# Mutations at the interface of a minibinder and a sensor histidine kinase

The target was a sensor histidine kinase from *Pseudoroseomonas*, possibly a single domain of it.

Target sequence: MLGRLAASVAHEVRNPLAGMLTALETTRRFGDDPAARERALDLVERGLRQIEAVVRSTLATHRQDGERRPVSAEDLEDLRLLVMPEARRGEVCLGWRVALPEPFPTDALRLRQLLLNLLLNAVAATPAGREVRLQVTRPAEGLLVASIEDEAGGLPPEAEQRLSGGEASGVAGGLGLEIAAQLAASLGARISVEAAPRGSRITLHLPARAEETP

Starting sequence of the 93-residue minibinder: SEEERKRIREAYIEFVKDLKDSLRALGEIIENGEDPEEKLEEFYEAIKEAESKNGNDEDIYKIKKRILKRLFRLGYLIFILAKILKKEEKRER

Predicted starting complex, target first:
Amino acid sequence: MLGRLAASVAHEVRNPLAGMLTALETTRRFGDDPAARERALDLVERGLRQIEAVVRSTLATHRQDGERRPVSAEDLEDLRLLVMPEARRGEVCLGWRVALPEPFPTDALRLRQLLLNLLLNAVAATPAGREVRLQVTRPAEGLLVASIEDEAGGLPPEAEQRLSGGEASGVAGGLGLEIAAQLAASLGARISVEAAPRGSRITLHLPARAEETP
Amino acid sequence: SEEERKRIREAYIEFVKDLKDSLRALGEIIENGEDPEEKLEEFYEAIKEAESKNGNDEDIYKIKKRILKRLFRLGYLIFILAKILKKEEKRER
């Protein structure tokens, strides 16, 4: 199966990938020109967006079969496996408590993307030897609550504003948070930020997705 | 200053080298047909090494971090797609 995936995606990805590599090779010759450096990096970001679009289009084709199903505790354990390499790189301990005895009706792909973005941001901000903690519960029927607590010293005011739906400036300060805010909005979820003993706690309140009737 | 321009140029060239390595690794993950989990660990170690190099250059640091986060996220999306396709294979049997 993955060989078929690789062939299909690889065919669509080759041109953007080659274009990015060519742009980077060209700029080696004029590394003193700031405008040329900026153009080359812009081309790389556009190429990565093109590749991302190919992968997302392929995932959208499969949403009708798998992504309509509720999110399960297994889906969240898979997410832990993806966060572990980054946590290990930063020498950050992961706490993982998922109380999800029954699957929850939501867009599982988007929820996993949202949580991954938030977890990776928390791990990146947390000093070595400290902890990032995920907790997932269902305090009421139709509501899932996920919280990520870190020991990173607290979020900058701009980051809190961006996560809470406020308008934020600056691309470099909030790209991962901007994606998280967009995913939360698409899920109908609310994000709140609270102070925690050595950092912050980001809490996601996710209502159940109503099923469409034919 | 000319010294600052030299530092920026050298940091940029080093970042370009690391970025090319990361892009080639991504291509290998996509073209390798078996199991991306093993290749993703190698990919993430390359990202870690790239981030640890020359973290003092503020002019390039934000762009480098942004691009490397996009690469990391793309690896995640590919992993999720592979898991979905494996589940579909099991259902068809």

All structures and binding outcomes described here were computed, and none was measured.

## The contact faces of helices 1 and 3

The first step was K20I, in binder helix 1. Lys20 had rested against the target's Leu21 and Leu24 and formed a salt bridge with Glu25, close to the like charge of Arg28. Set against the starting design, the variant was predicted to be better, and it became the working design. Ile20 lay against Leu21, Leu24 and Glu25, while binder Ile13 and Val16 gained contact with target Arg28. A hydrophobic side chain beside two leucines, with less charge repulsion, probably outweighed the lost salt bridge.

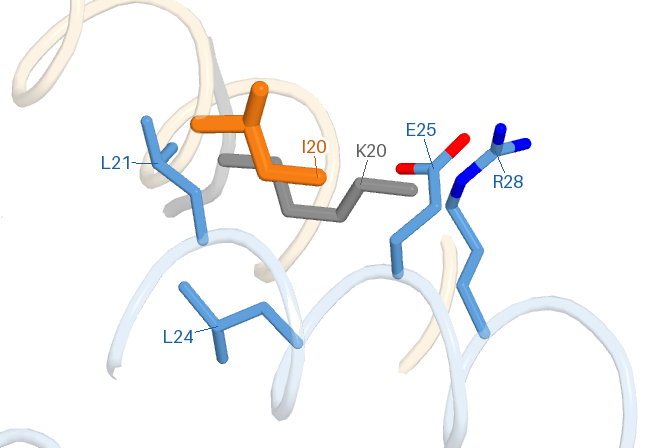
K20I, with the old side chain in gray, the new one in orange, and target Leu21, Leu24, Glu25 and Arg28 in blue. Each close-up shows one of several predicted models, with close polar atoms joined by dashes; the text goes by what most predictions agree on, which may be fewer bonds.

The next step combined I63L and R70L in helix 3. Ile63 had touched target Glu38 and Leu41, while Arg70 had paired with Glu45 and Glu52 and lain along Leu48 and Arg49. Predicted affinity stayed about level with the working design, which was retained. In a shifted pose, Leu63 only grazed target Leu41, and Leu70 met Val44 and Glu45. New packing and relief from repulsion by Arg49 may have offset the missing salt bridges.

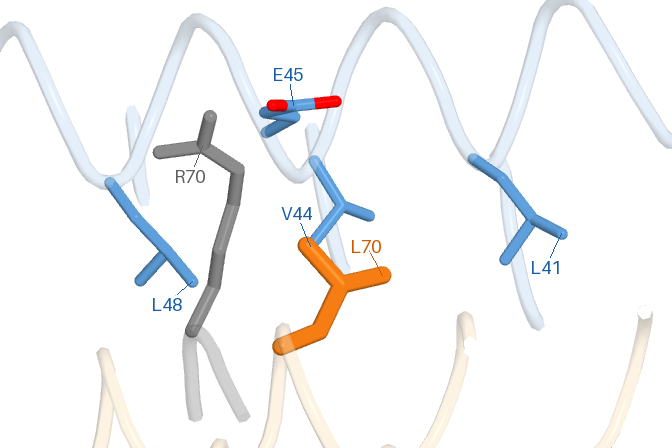
R70L near target Leu41, Val44, Glu45 and Leu48, with the old binder laid onto the new pose.

R9N and L23M altered two helix 1 residues: Arg9, which had paired with target Asp32, and Leu23, which had sat among target Leu17, Met20 and Leu21. The variant was computed to bind far less strongly than the working design and was discarded. Asn9 scarcely reached the target, and Met23 exchanged Leu21 for Leu48. Either the lost charge pair or a poorer hydrophobic fit could have been responsible.

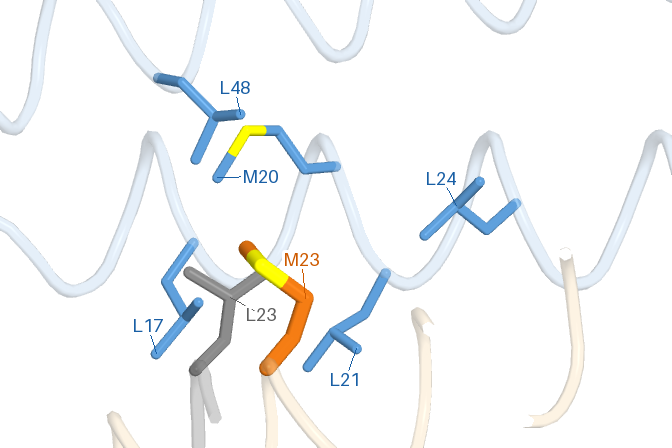
L23M among target Leu17, Met20, Leu21, Leu24 and Leu48.

## Helix 2 and the flanks of the interface

I8L and E51L concerned the periphery, where Ile8 had brushed target Arg37 and Glu51, in helix 2, had no lasting partner. For this variant, predicted association was disfavored relative to the working design, and neither mutation was kept. Neither leucine held a steady contact, and binder Ile63 lost target Glu38. These small changes did not readily explain the result.

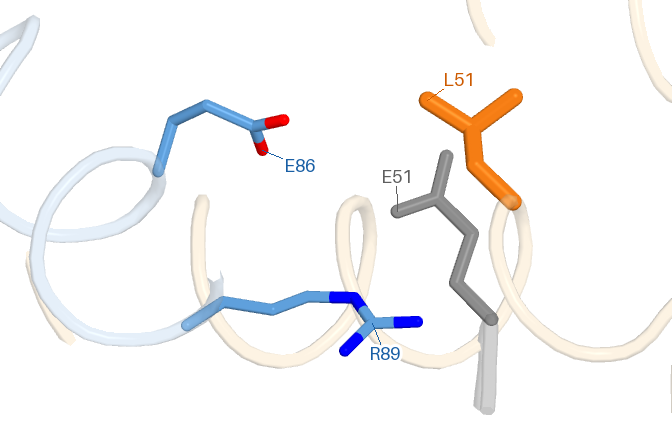
E51L with target Glu86 and Arg89.

F79W and E88D lay in the later turns of helix 3. Phe79 had contacted target Asp78 and Leu82, and Glu88 had hydrogen-bonded to His62. The prediction placed the pair about equal to the working design, which stood unchanged. Trp79 covered target Leu82 and Pro85, while Asp88 kept the hydrogen bond and added a salt bridge to target Arg69. Losses elsewhere, including that between binder Arg70 and target Leu48, may have cancelled the gains.

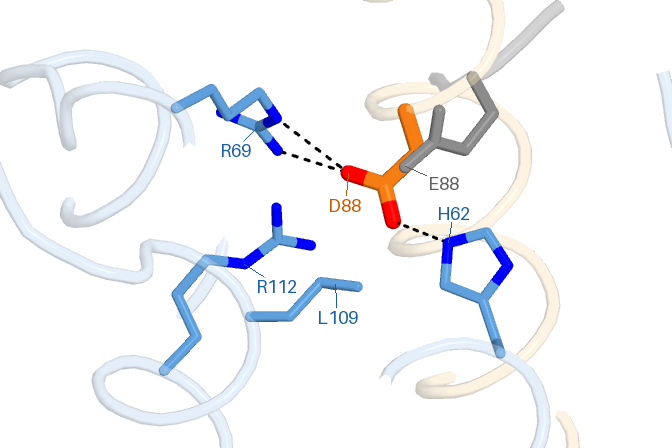
E88D near target His62 and Arg69, with the old binder superposed on the new pose.

In the step combining E41Q and L77I, the old Glu41 had touched target Pro85 and paired with Arg88, and Leu77 had reached Glu52, Arg56 and Gln113. Modelled affinity sank below that of the working design, so the variant was dropped. Gln41 made no stable contact, and Ile77 retained only target Arg56. Removing the charge and moving the branch point toward the backbone could each have contributed.

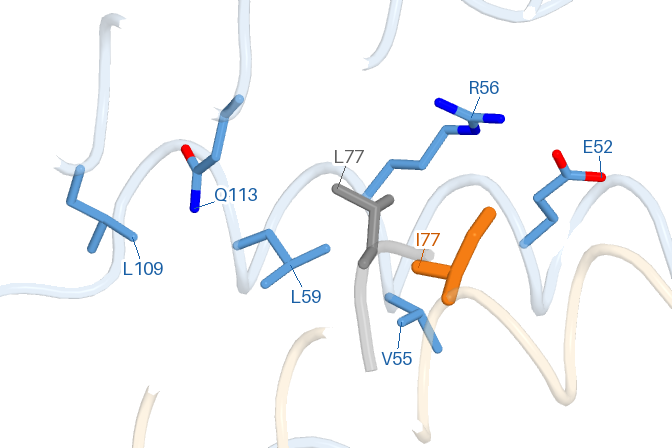
L77I with target Glu52, Val55, Arg56, Leu59 and Gln113.

E31S and F79A shortened Glu31, the salt-bridge partner of target Arg14, and Phe79, the neighbor of target Asp78 and Leu82. The variant was expected to bind about as strongly as the working design and was not adopted. Ser31 had no steady partner, and Ala79 hardly reached Leu82. Neither the salt bridge nor the aromatic ring therefore seemed essential.

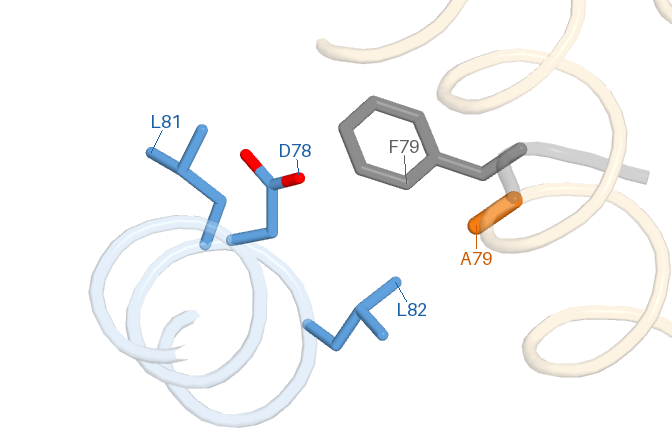
F79A beside target Asp78, Leu81 and Leu82.

E31D was then paired with L40Y. Glu31 had been bridged to target Arg14, while Leu40 of helix 2 had made only glancing contact with target Leu82. Computed association was favored over the working design, and both mutations were carried forward. Asp31 preserved the salt bridge and Tyr40 settled against Leu82, although binder Ile30 lost target Ala10 and Val13. The larger ring may have improved packing, but its effect was not separated from that of the shorter acid.

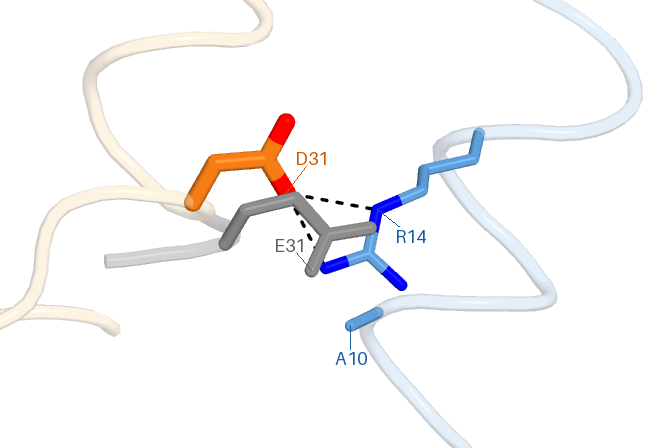
E31D with target Ala10 and Arg14.

## The middle of the interface

L74R replaced a helix 3 leucine that had rested on target Ile51 and Glu52. Compared with the working design, it was predicted to be far worse and was rejected. Arg74 paired with Glu52 and hydrogen-bonded to the backbone of target Leu48, but the pose moved, and binder Tyr40, Arg66 and Ile67 each lost a contact. Accommodating a long, charged side chain here apparently cost more than its polar bonds returned.

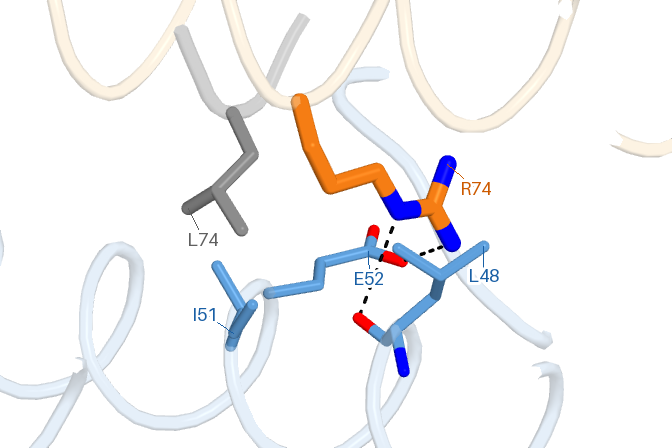
L74R against target Leu48, Ile51 and Glu52.

I20V and D31A trimmed Ile20, which had touched target Leu21, Leu24 and Glu25, and Asp31, which had paired with Arg14. Predicted affinity fell below that of the working design, and the pair was set aside. Val20 reached only the two leucines, and Ala31 had no lasting contact. The earlier tolerance of Ser31 suggested that reduced bulk at position 20 mattered more, although neither mutation was tested alone.

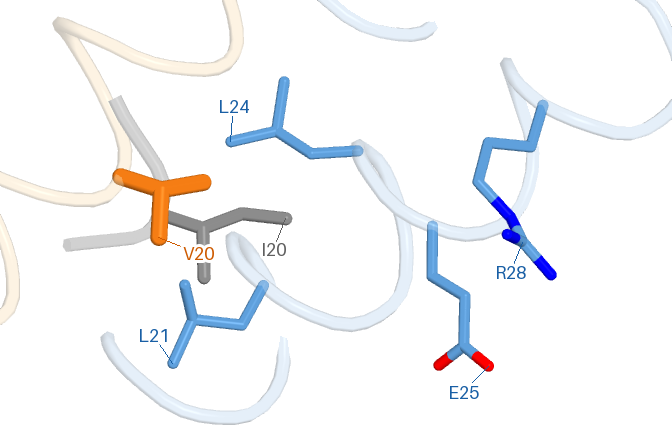
I20V with target Leu21, Leu24, Glu25 and Arg28.

L23V and L81Y changed two binder leucines. Leu23 had faced target Leu17, Met20 and Leu21, and Leu81 had faced Val55, Thr58 and Leu59. The variant was modelled as binding much less strongly than the working design and was not kept. Val23 retained only Leu21 and Tyr81 only Leu59, while the pose shifted and helix 2 lost contacts. One site may have been underfilled, the other crowded, or both.

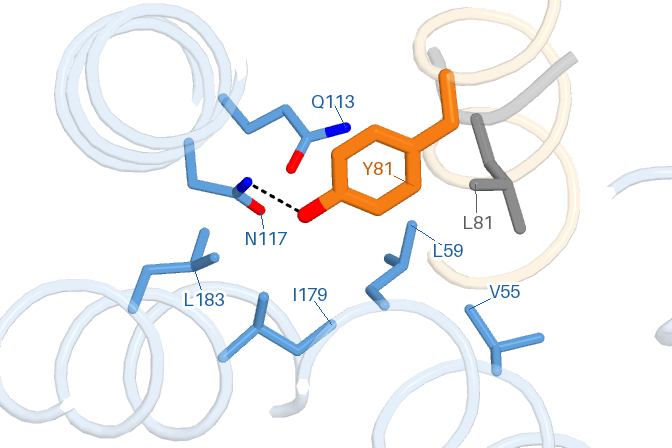
L81Y near target Val55, Leu59, Gln113 and Asn117, with the old binder laid onto the new pose.

R70E and L77R followed in helix 3, where Arg70 had lain along target Leu48 and Arg49, and Leu77 along Glu52 and Arg56. Predicted association was strongly disfavored relative to the working design, which remained in place. In an altered pose, Glu70 merely skimmed Leu48, and Arg77 hydrogen-bonded to target Asn117. Neither new charge formed a salt bridge, so the original packing was probably lost with little compensation.

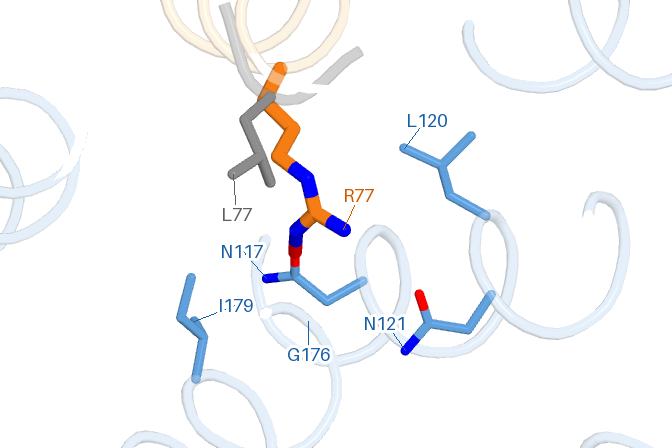
L77R near target Asn117, Leu120 and Ile179, with the old binder superposed on the new pose.

K69F and E92L replaced residues with only faint contacts, Lys69 to target Gly173 and Glu92 to target Leu2. The variant and the working design were roughly equivalent in the prediction, so nothing was carried forward. Phe69 met target Leu175 and Leu92 engaged Leu2, but binder Phe15 and Leu19 lost target Leu41 and Val44, respectively. Hydrophobic contact seemed mainly to have been redistributed.

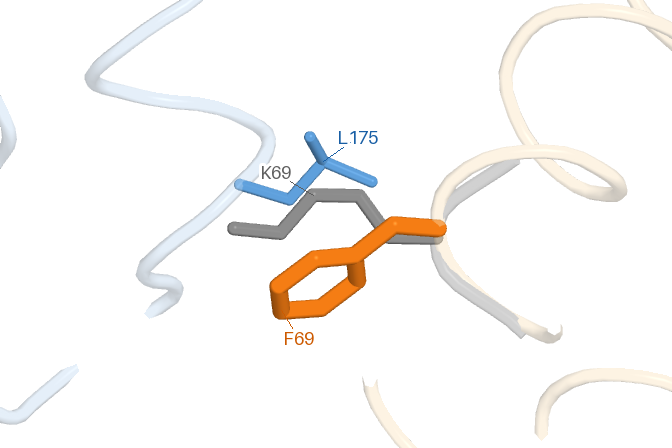
K69F beside target Leu175, with the old binder laid onto the new pose.

L71Y substituted a helix 3 leucine that had leaned on target Leu48. Computed affinity dropped far below that of the working design, and the mutation was discarded. No reliable arrangement of the complex emerged, leaving the contacts of Tyr71 unknown. A bulky ring with a polar hydroxyl may not have fitted, but this remained conjecture.

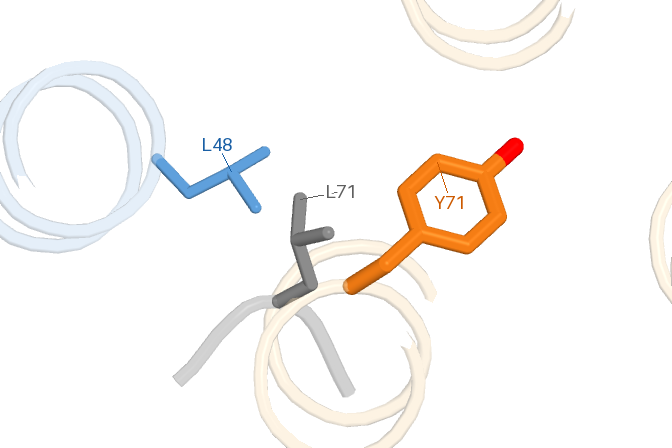
L71Y with target Leu48.

## The outer turns of helix 1 and sites along helix 3

R9Y changed the arginine that had touched target Asp32 and formed a salt bridge with it. The variant was predicted to bind about as strongly as the working design, which kept Arg9. Tyr9 lay against Gly31 and Asp32 in the target's loop, so packing could apparently substitute for the charge pair. This cast suspicion on L23M in the earlier step, although Asn9 might also have been too small.

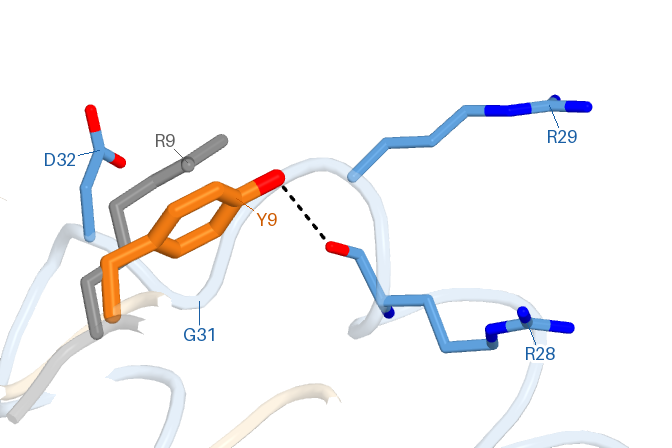
R9Y near target Arg28, Gly31 and Asp32, with the old binder superposed on the new pose.

Y12T replaced a tyrosine that had hydrogen-bonded to target Thr27 and nestled among Thr27, Arg37 and Leu41. Modelled association was disfavored relative to the working design, and Tyr12 stayed. Thr12 touched the same residues without the hydrogen bond, and binder Val16, Leu19 and Ile20 each lost a contact. The tyrosine's reach probably helped to seat helix 1.

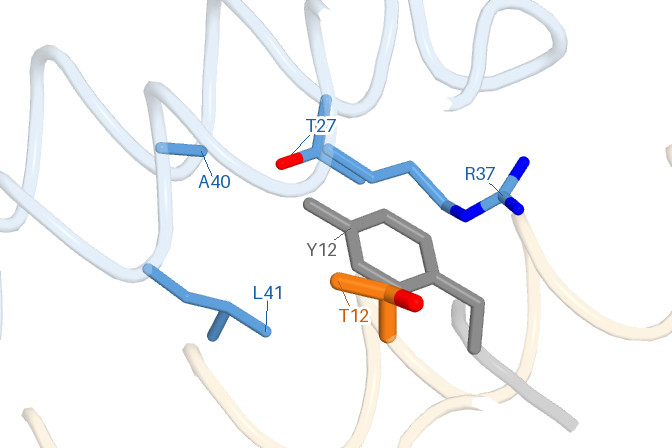
Y12T among target Thr27, Arg37, Ala40 and Leu41.

I30V and I84L came together. Ile30 had only brushed target Val9, and Ile84 had rested on target His62. Against the working design, the pair was predicted to be better, and both mutations were adopted. Val30 fitted against target Ala10 and Val13, while Leu84 remained on His62. The smaller valine may have sat more closely on this hydrophobic patch, though the gain could not be assigned to either mutation alone.

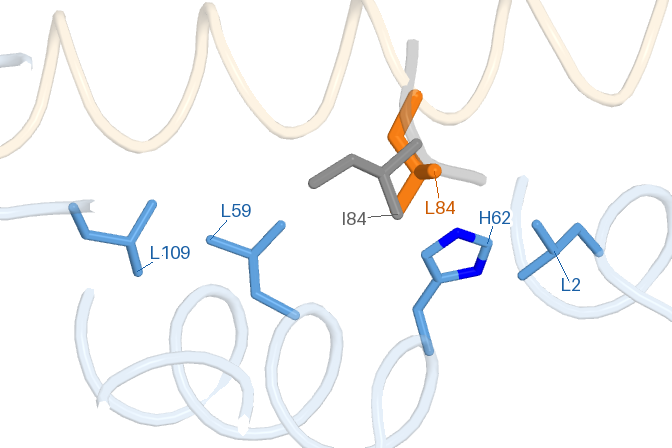
I84L with target Leu2, Leu59, His62 and Leu109.

F15M and F72A replaced two rings that had lightly touched the target, Phe15 at Leu41 and Phe72 at Asn117. Expected affinity sank far below that of the working design, and the variant was rejected. Neither new residue held a steady contact, the pose shifted, and binder Arg9 and Tyr12 lost their bonds to target Asp32 and Thr27. The rings' own contacts could not explain so large an effect; one or both may have supported the binder's fold.

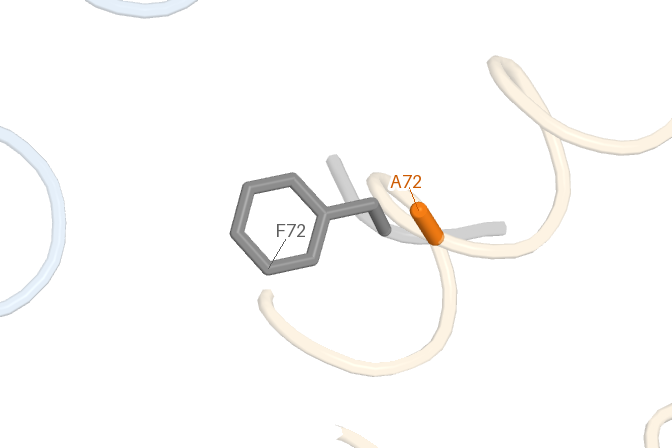
F72A with the old binder laid onto the new pose and no target residue near enough to be drawn.

## The interface as a whole

The best design carried K20I, I30V, E31D, L40Y and I84L, and it was predicted to bind far better than the starting design.

Final sequence: SEEERKRIREAYIEFVKDLIDSLRALGEIVDNGEDPEEKYEEFYEAIKEAESKNGNDEDIYKIKKRILKRLFRLGYLIFILAKLLKKEEKRER

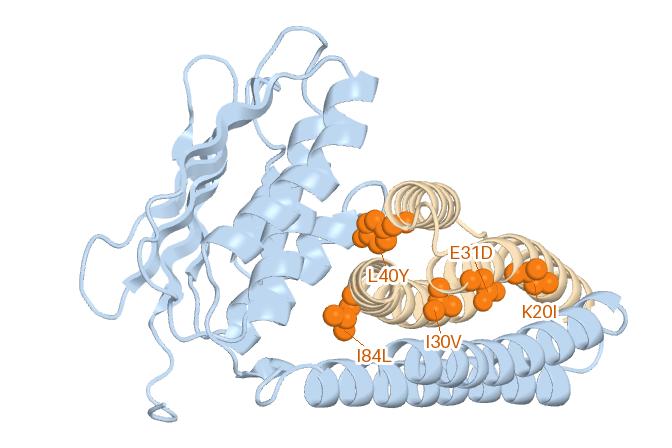
The final complex, with the target in pale blue, the binder in pale orange and the mutated side chains as orange spheres.

In the confidently predicted final interface, helices 1 and 3 carried the contacts. On helix 1, the predictions favored a hydrogen-bonding tyrosine at position 12 facing target Thr27, isoleucine at 20 against Leu21 and Leu24, and leucine at 23 among Leu17, Met20 and Leu21. On helix 3, they favored leucines at 71 and 74, near target Leu48 and Ile51. Paired mutations also supported keeping leucines at 77 and 81, along the target stretch from Glu52 to Leu59. Binder Asp31 with Tyr40, and Val30 with Leu84, were favored as pairs, although Tyr40 was not among the final contacts.

The predictions tolerated some variety at binder positions 9, 31, 69, 79, 88 and 92, and several salt bridges appeared dispensable. They argued against putting charge or bulky rings in place of the central helix 3 leucines, shortening the side chains at 12, 20 or 23, and removing Phe15 and Phe72 together. Overall, they favored closely fitting aliphatic side chains along the target's helices over added polar bonds.